# Reading the interface of a minibinder and a bacterial toxin

The target is a bacterial toxin, possibly one domain of it: MNAYDLIPEAEADLRSILRYTIEQWGVEQAQRYADLLEAGFHKIATKKAASRTFSEVYPQIRVTKCEHHYIFYLPQQPTFSRPLILAVLHERMDLVSRLKSRLE

The starting design is a 75-residue minibinder: NRIVSSNNPKAFWGRILVAAIAELPGSGAAAHLSRSRAEEALRIAEENARSDDPETRRLARQAIEKLRRYLESLQ

Computed backbone of the complex, before any changes:
Amino acid sequence: MNAYDLIPEAEADLRSILRYTIEQWGVEQAQRYADLLEAGFHKIATKKAASRTFSEVYPQIRVTKCEHHYIFYLPQQPTFSRPLILAVLHERMDLVSRLKSRLE
Amino acid sequence: NRIVSSNNPKAFWGRILVAAIAELPGSGAAAHLSRSRAEEALRIAEENARSDDPETRRLARQAIEKLRRYLESLQ
Repeated sequence: MNAYDLIPEAEADLRSILRYTIEQWGVEQAQRYADLLEAGFHKIATKKAASRTFSEVYPQIRVTKCEHHYIFYLPQQPTFSRPLILAVLHERMDLVSRLKSRLE
Repeated sequence: NRIVSSNNPKAFWGRILVAAIAELPGSGAAAHLSRSRAEEALRIAEENARSDDPETRRLARQAIEKLRRYLESLQ
């Protein structure tokens, strides 16, 4: 059972990550990286991820690092029982700019 | 209505992988897609053309068409 949800833009992030990985290192490496990202999502869903608040402007958004990416999410709340993945952004991206643009 | 969910992580990631594969030949990075990478991707797409999931089958067929055309262009 899927213990988390994603907005469409976050799903697009995953497609881009896997596409780039296939191009650089092949399908087998992309499958391994997908397993690592899934483990990161699982930690979020079970409340085991080491995370911090992204910004005082967006106090509900948590961020945790998984390998070379940051995962941005809304944690479980009384109003929704599954975390909502908002973005999966490479550690070298301008995280503030990218996330702000997505949330407007 | 913009929420994406999956009941099964294996099925979810399978669909994401096939969707990524379908985007390979049309991406701006296609100029760097080696023959061996394209052949690997084609094999995975062919496996997923028999998926139980209709969307995965649709994406797989799209990927197969694009990858075969790309591979022909390299001959």

All structures and binding effects here are predicted by computation, not measured in a laboratory.

The site combines an exposed strand with a helical face. A short binder strand pairs with the target backbone at L6. The binder's first helix lies across target L14 and L18, beside the positively charged R15 and R19, while the following loop and second helix meet the target's turn from I22 to V27.

Each round tests replacements on the running best, and only an improvement is carried forward. Residues belong to the binder unless assigned to the target.

## The strand, the first helix and the adjoining loop

In round 1, the predicted binding outcome for L24R, compared with the starting design, is a large loss. Loop residue L24 rests against target R19, I22 and E23. Arginine keeps only target R19, and S27 loses its hydrogen bond to target E23. Uncovering a hydrophobic patch while bringing like charges together probably explains the cost.

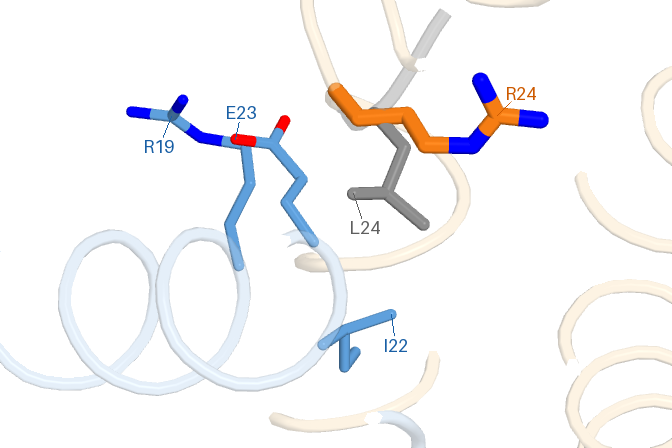
L24R near target R19, I22 and E23, with the old side chain gray, the new one orange and target residues blue. These views use one predicted model apiece and draw its polar contacts as dashes; the text counts only contacts that most of the models share.

In round 2, V4F, F12Y and A20Y likely make a much looser binder. Beforehand, strand residue V4 pairs with target L6, while on the first helix F12 meets target L6 and L14, and A20 meets target R15, L18 and R19. The variant cannot be placed reliably on the target. Crowding by larger side chains is plausible, but no single replacement can be blamed.

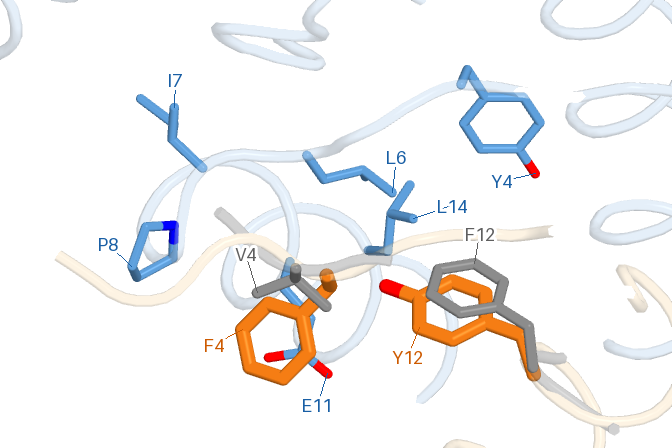
V4F and F12Y near target L6, E11 and L14.

With R2W, I3Y and S5H in round 3, the binder is predicted to grip about the same. In the opening loop, W2 gives up a salt bridge to target E9, and Y3 trades target D5 for I7 while still touching target L84. On the strand, H5 preserves serine's hydrogen bond to target D5. This end seems tolerant, although gains and losses could be cancelling.

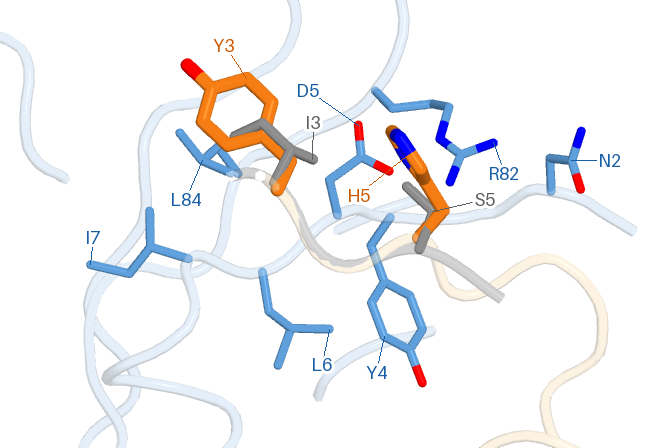
I3Y and S5H near target D5, I7 and L84.

The computed outcome for V4M in round 4 is a wash. Like valine, methionine touches target L6 and E11 and keeps the backbone hydrogen bond to target L6. Strands pair through main-chain atoms, which probably leaves some freedom in the side chain.

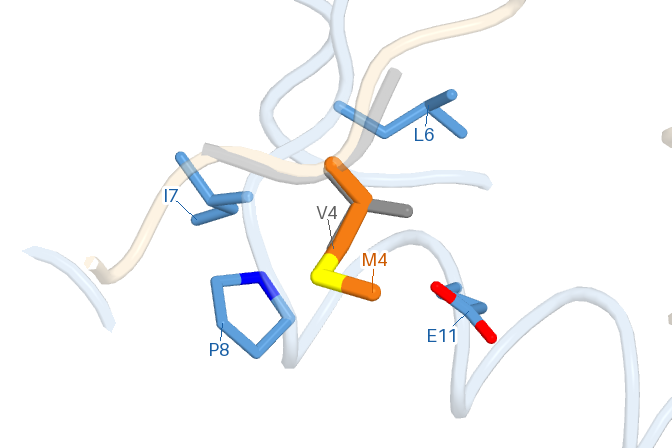
V4M beside target L6 and E11.

In round 5, E23I likely loosens binding. At the end of the first helix, E23 forms salt bridges with target R15 and R19, whereas isoleucine merely leans on the latter. The S27 hydrogen bond also disappears. New contacts elsewhere, with target V27 and E28, apparently cannot make up for removing an acid from this basic patch.

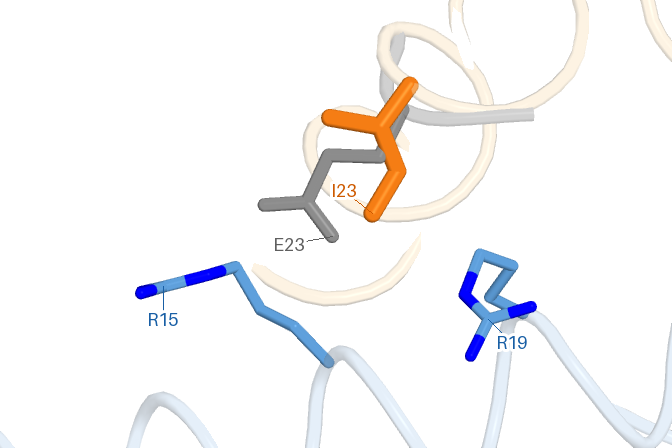
E23I beside target R15 and R19.

With S6V in round 6, the binder is predicted to grip better. On the strand, S6 only grazes target M1 and N2. Valine nestles against target Y4, pairs with its backbone, and adds a hydrogen bond from its own backbone to target R82. Beta-branched residues favor extended conformations, so valine may steady the pairing as well as bury surface. This design becomes the running best.

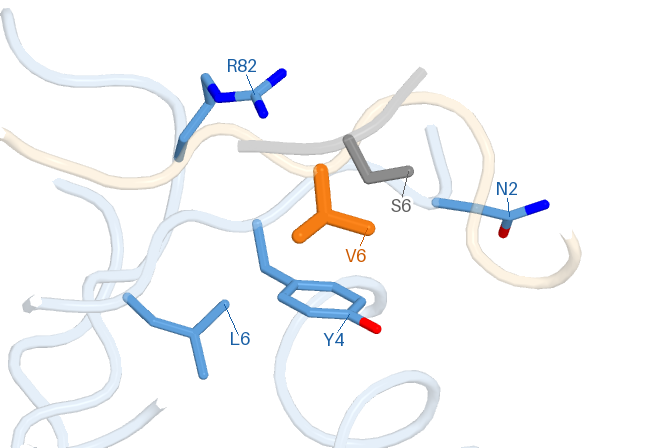
S6V near target N2, Y4 and R82.

In round 7, the modelled outcome for L33T is a large loss. Loop residue L33 just brushes target E23, and threonine finds no lasting partner. Elsewhere, A20 and E23 stop nestling against target R15, and L24 leaves target I22. In this design, leucine may matter by shaping the binder itself.

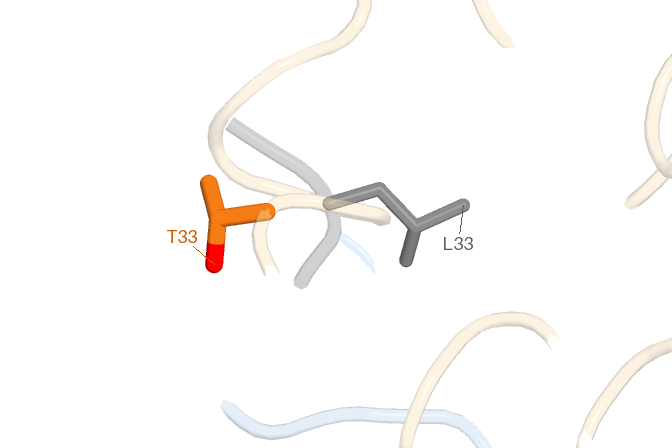
L33T, with the old binder laid onto the new pose and no target residue close enough to draw.

In round 8, V6G likely makes a looser binder than the running best. Glycine retains the backbone pairing with target Y4 but has no side chain to set against it, and both position 6 and N7 lose their hydrogen bonds to target R82. Pairing alone appears insufficient to match valine.

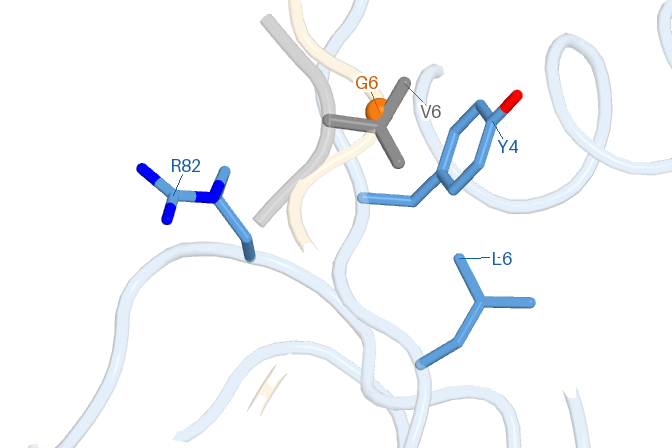
V6G beside target Y4, L6 and R82.

## The hydrophobic center and its edges

With W13K, L24W and E40F in round 9, the predicted grip is far worse. On the first helix, W13 sits among target L14, L18, A34, L37 and F41 and hydrogen-bonds to target E38. Lysine abandons most of this pocket for a salt bridge with target D35. W24 only skims leucine's patch, and F40, on the second helix, loses a hydrogen bond to the target V27 backbone. The emptied pocket is a plausible cause, but its effect is not isolated.

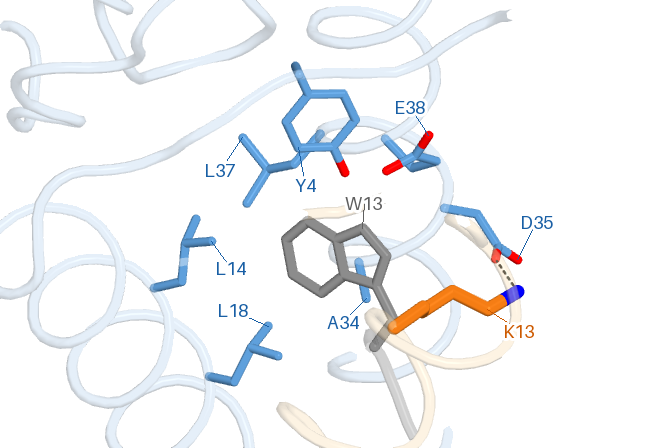
W13K among target L14, L18, A34, D35, L37 and E38.

The computed outcome for V6D in round 10 is a loss. Aspartate gives up valine's contacts with target Y4 and R82 and scarcely reaches target N2. It is a poor strand former, and together with serine and glycine it suggests that this position benefits from a hydrophobic, strand-favoring residue.

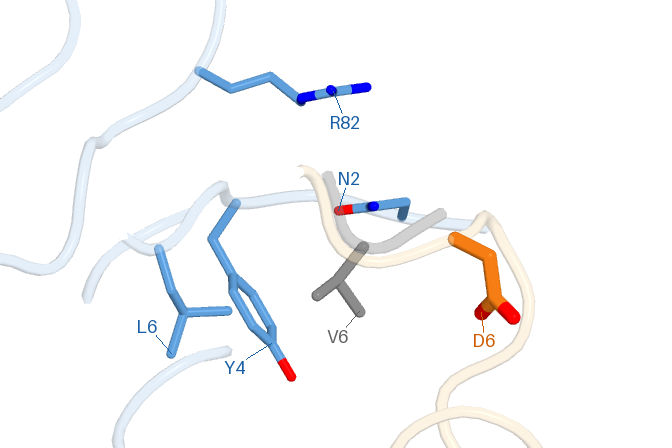
V6D near target N2, Y4 and R82.

In round 11, I3L, V4L and E40R likely leave binding neither tighter nor looser. L3 holds target L84 but releases target D5 and I7, while L4 keeps its backbone pairing with less side-chain contact. R40 exchanges its hold on target V27 for a salt bridge with target E28. A new charge pair need not bring a net gain when other contacts go.

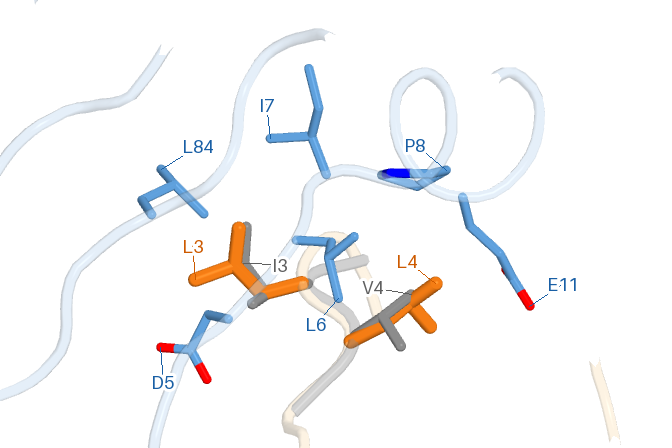
I3L and V4L near target D5, L6, E11 and L84.

With N7R, P9F and L24R in round 12, the binder is expected to grip far worse. Loop residue N7 had hydrogen-bonded to target R82; that bond goes, as does the one from V6. At the start of the first helix, F9 extends proline's contact with target E38 to target N2, A3 and Y4, but R24 nearly loses touch. L24R was costly alone, so the other replacements are hard to judge.

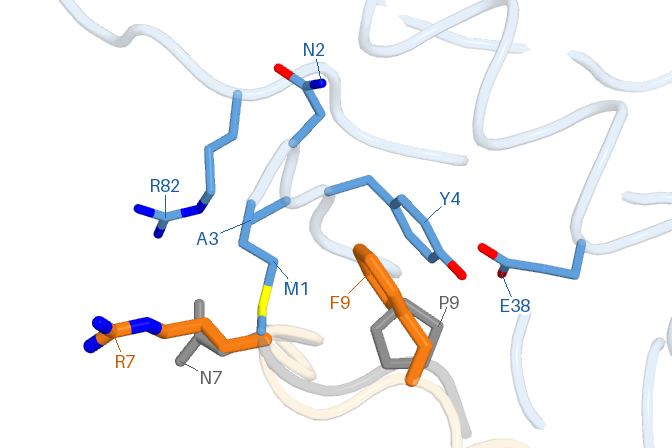
N7R and P9F near target A3, Y4, E38 and R82.

## Around the target's arginines and turn

In round 13, the predicted outcome for R2Y, S5H and L24H is a large loss. Y2 settles against target P8, and H5 still bonds to target D5. H24 retains target I22 and E23 but loses target R19, while A20 slips off target R15. Since S5H and another aromatic at position 2 were tolerated together earlier, suspicion falls on replacing leucine with a more polar ring.

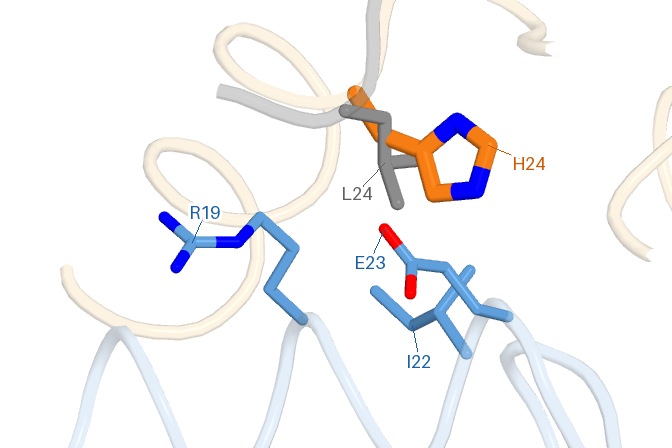
L24H beside target R19, I22 and E23.

In round 14, E23D, R37T and A49G likely make a tighter binder. D23 keeps the salt bridge to target R15 but now simply rests against target R19. On the second helix, T37 gives up arginine's hydrogen bonds to the target backbone at I22 and Q24, and position 49 has no stable contact before or after. E40 gains a bond to the target E28 backbone, yet the contacts do not readily explain the improvement. All three replacements enter the running best, with none credited alone.

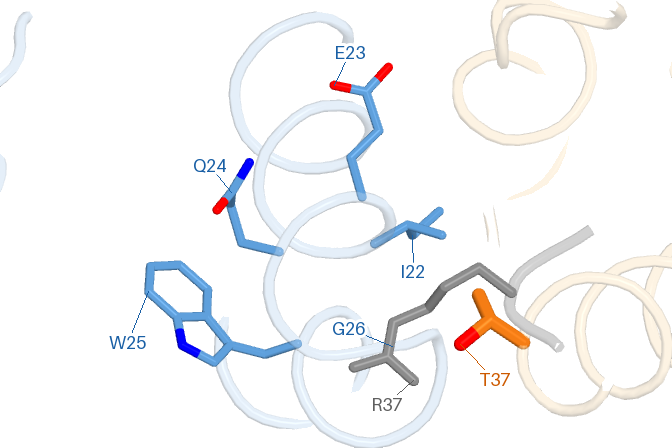
R37T near target I22, Q24, W25 and G26.

With A19Y in round 15, the modelled grip is far worse. Both side chains touch target R15 from the first helix, but with tyrosine L17 loses target V27, and E40 loses its bonds to the target backbone at V27 and E28. The bulky ring may shift the binder enough to open distant contacts.

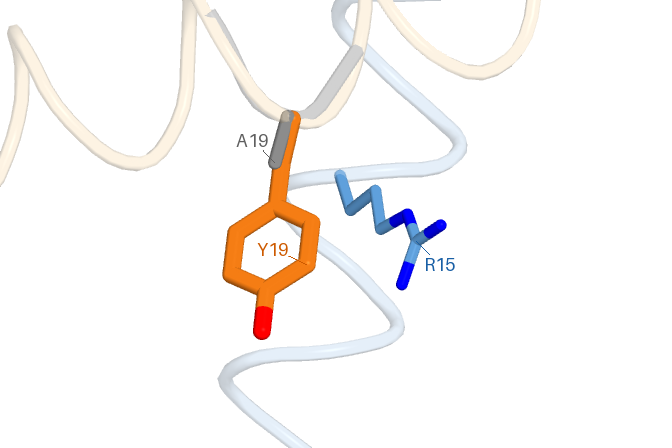
A19Y beside target R15.

The computed outcome for R2M, L24W and A31K in round 16 is a large loss. Position 2 still only grazes target P8, and loop position 31 remains without a steady partner. W24 keeps target E23 but loses target I22, while L17 and E40 let go of target V27. This fits a preference for L24, although the other replacements may contribute.

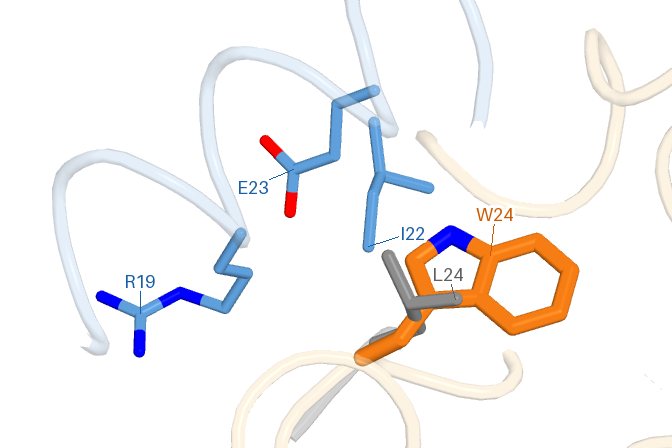
L24W near target R19, I22 and E23.

In round 17, L33T likely tightens binding relative to the running best. Leucine lay against target E23, whereas threonine touches target V27 and hydrogen-bonds to its backbone. H32 gains target W25 and T37 engages target V27 and E28, although L17 loses target L18 and E40 loses target V27. The same replacement was far worse in round 7, before S6V, E23D, R37T and A49G. Perhaps the shorter residue at position 37 now lets the loop settle differently. L33T is carried forward.

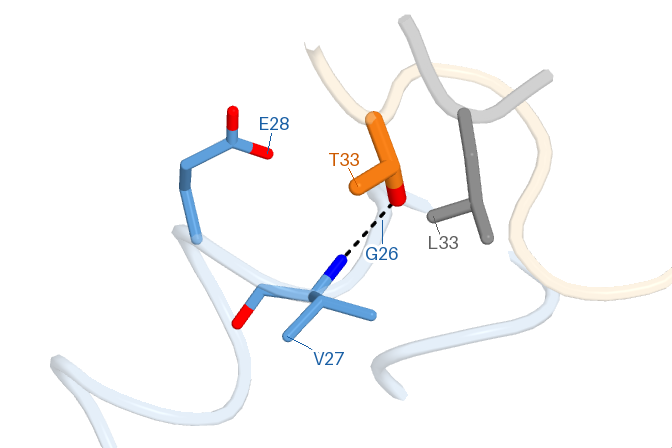
L33T near target G26, V27 and E28, with the old binder laid onto the new pose.

With I21R in round 18, the binder is predicted to grip far worse. On the first helix, I21 lightly brushes target I22 and V27. Arginine presses against target V27, but L17 loses that residue, T33 loses its hydrogen bond to it, and H32 leaves target W25. The long, charged side chain seems to gain its contact by displacing its neighbors.

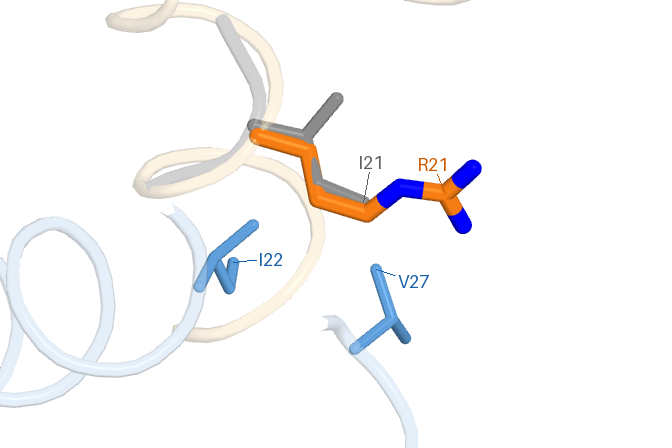
I21R beside target I22 and V27.

In round 19, the predicted outcome for R2V, I21V and A31S is a loss. All three positions make only glancing contacts: V2 stays near target P8, V21 no longer reaches target V27, and S31 shifts from target I22, W25 and G26 toward target E23. T37 also loses its hydrogen bond to target E28, which may contribute, but the cause is not isolated.

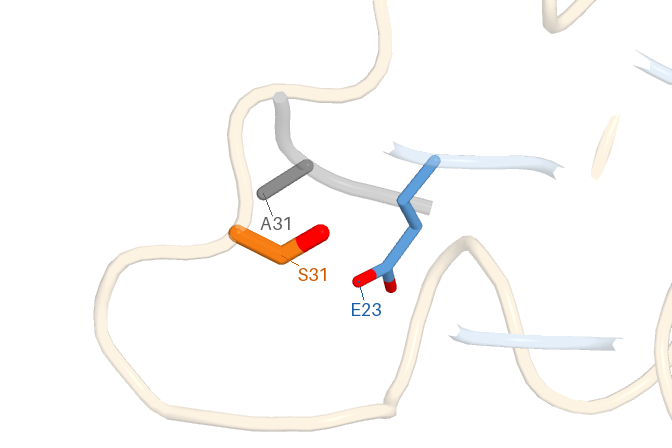
A31S near target E23, with the old binder laid onto the new pose.

## The whole interface

The best design overall comes from round 17 and carries S6V, E23D, L33T, R37T and A49G. Its interface is confidently modelled, and it is predicted to bind far better than the start.

Its sequence is: NRIVSVNNPKAFWGRILVAAIADLPGSGAAAHTSRSTAEEALRIAEENGRSDDPETRRLARQAIEKLRRYLESLQ

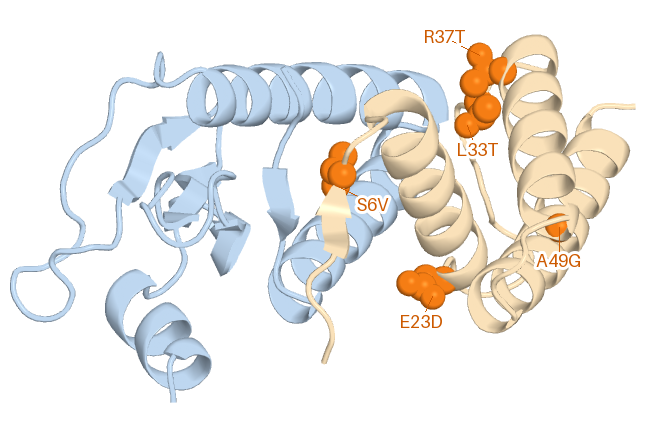
The final complex, with the target pale blue, the binder pale orange and side chains that differ from the start as orange spheres.

The predictions favor a binder strand paired with target Y4 and L6, with valine at position 6 over serine, glycine or aspartate. Positions 2 to 5 appear more forgiving. On the first helix, F12, W13 and I16 supply large hydrophobic side chains to the surface around target L14 and L18, although none is varied alone. Small residues seem preferable at position 19 and possibly 20, and an acid at position 23 complements target R15.

Near the target's turn, the predictions favor leucine at position 24, isoleucine at 21, and threonines at 33 and 37 that hydrogen-bond to target V27 and E28. They disfavor arginine at 21 or 24 and tyrosine at 19, and, less certainly, aromatic rings at 24 or lysine in the tryptophan pocket. T33 is favored only in the later background, so the loop and the second helix are best designed together.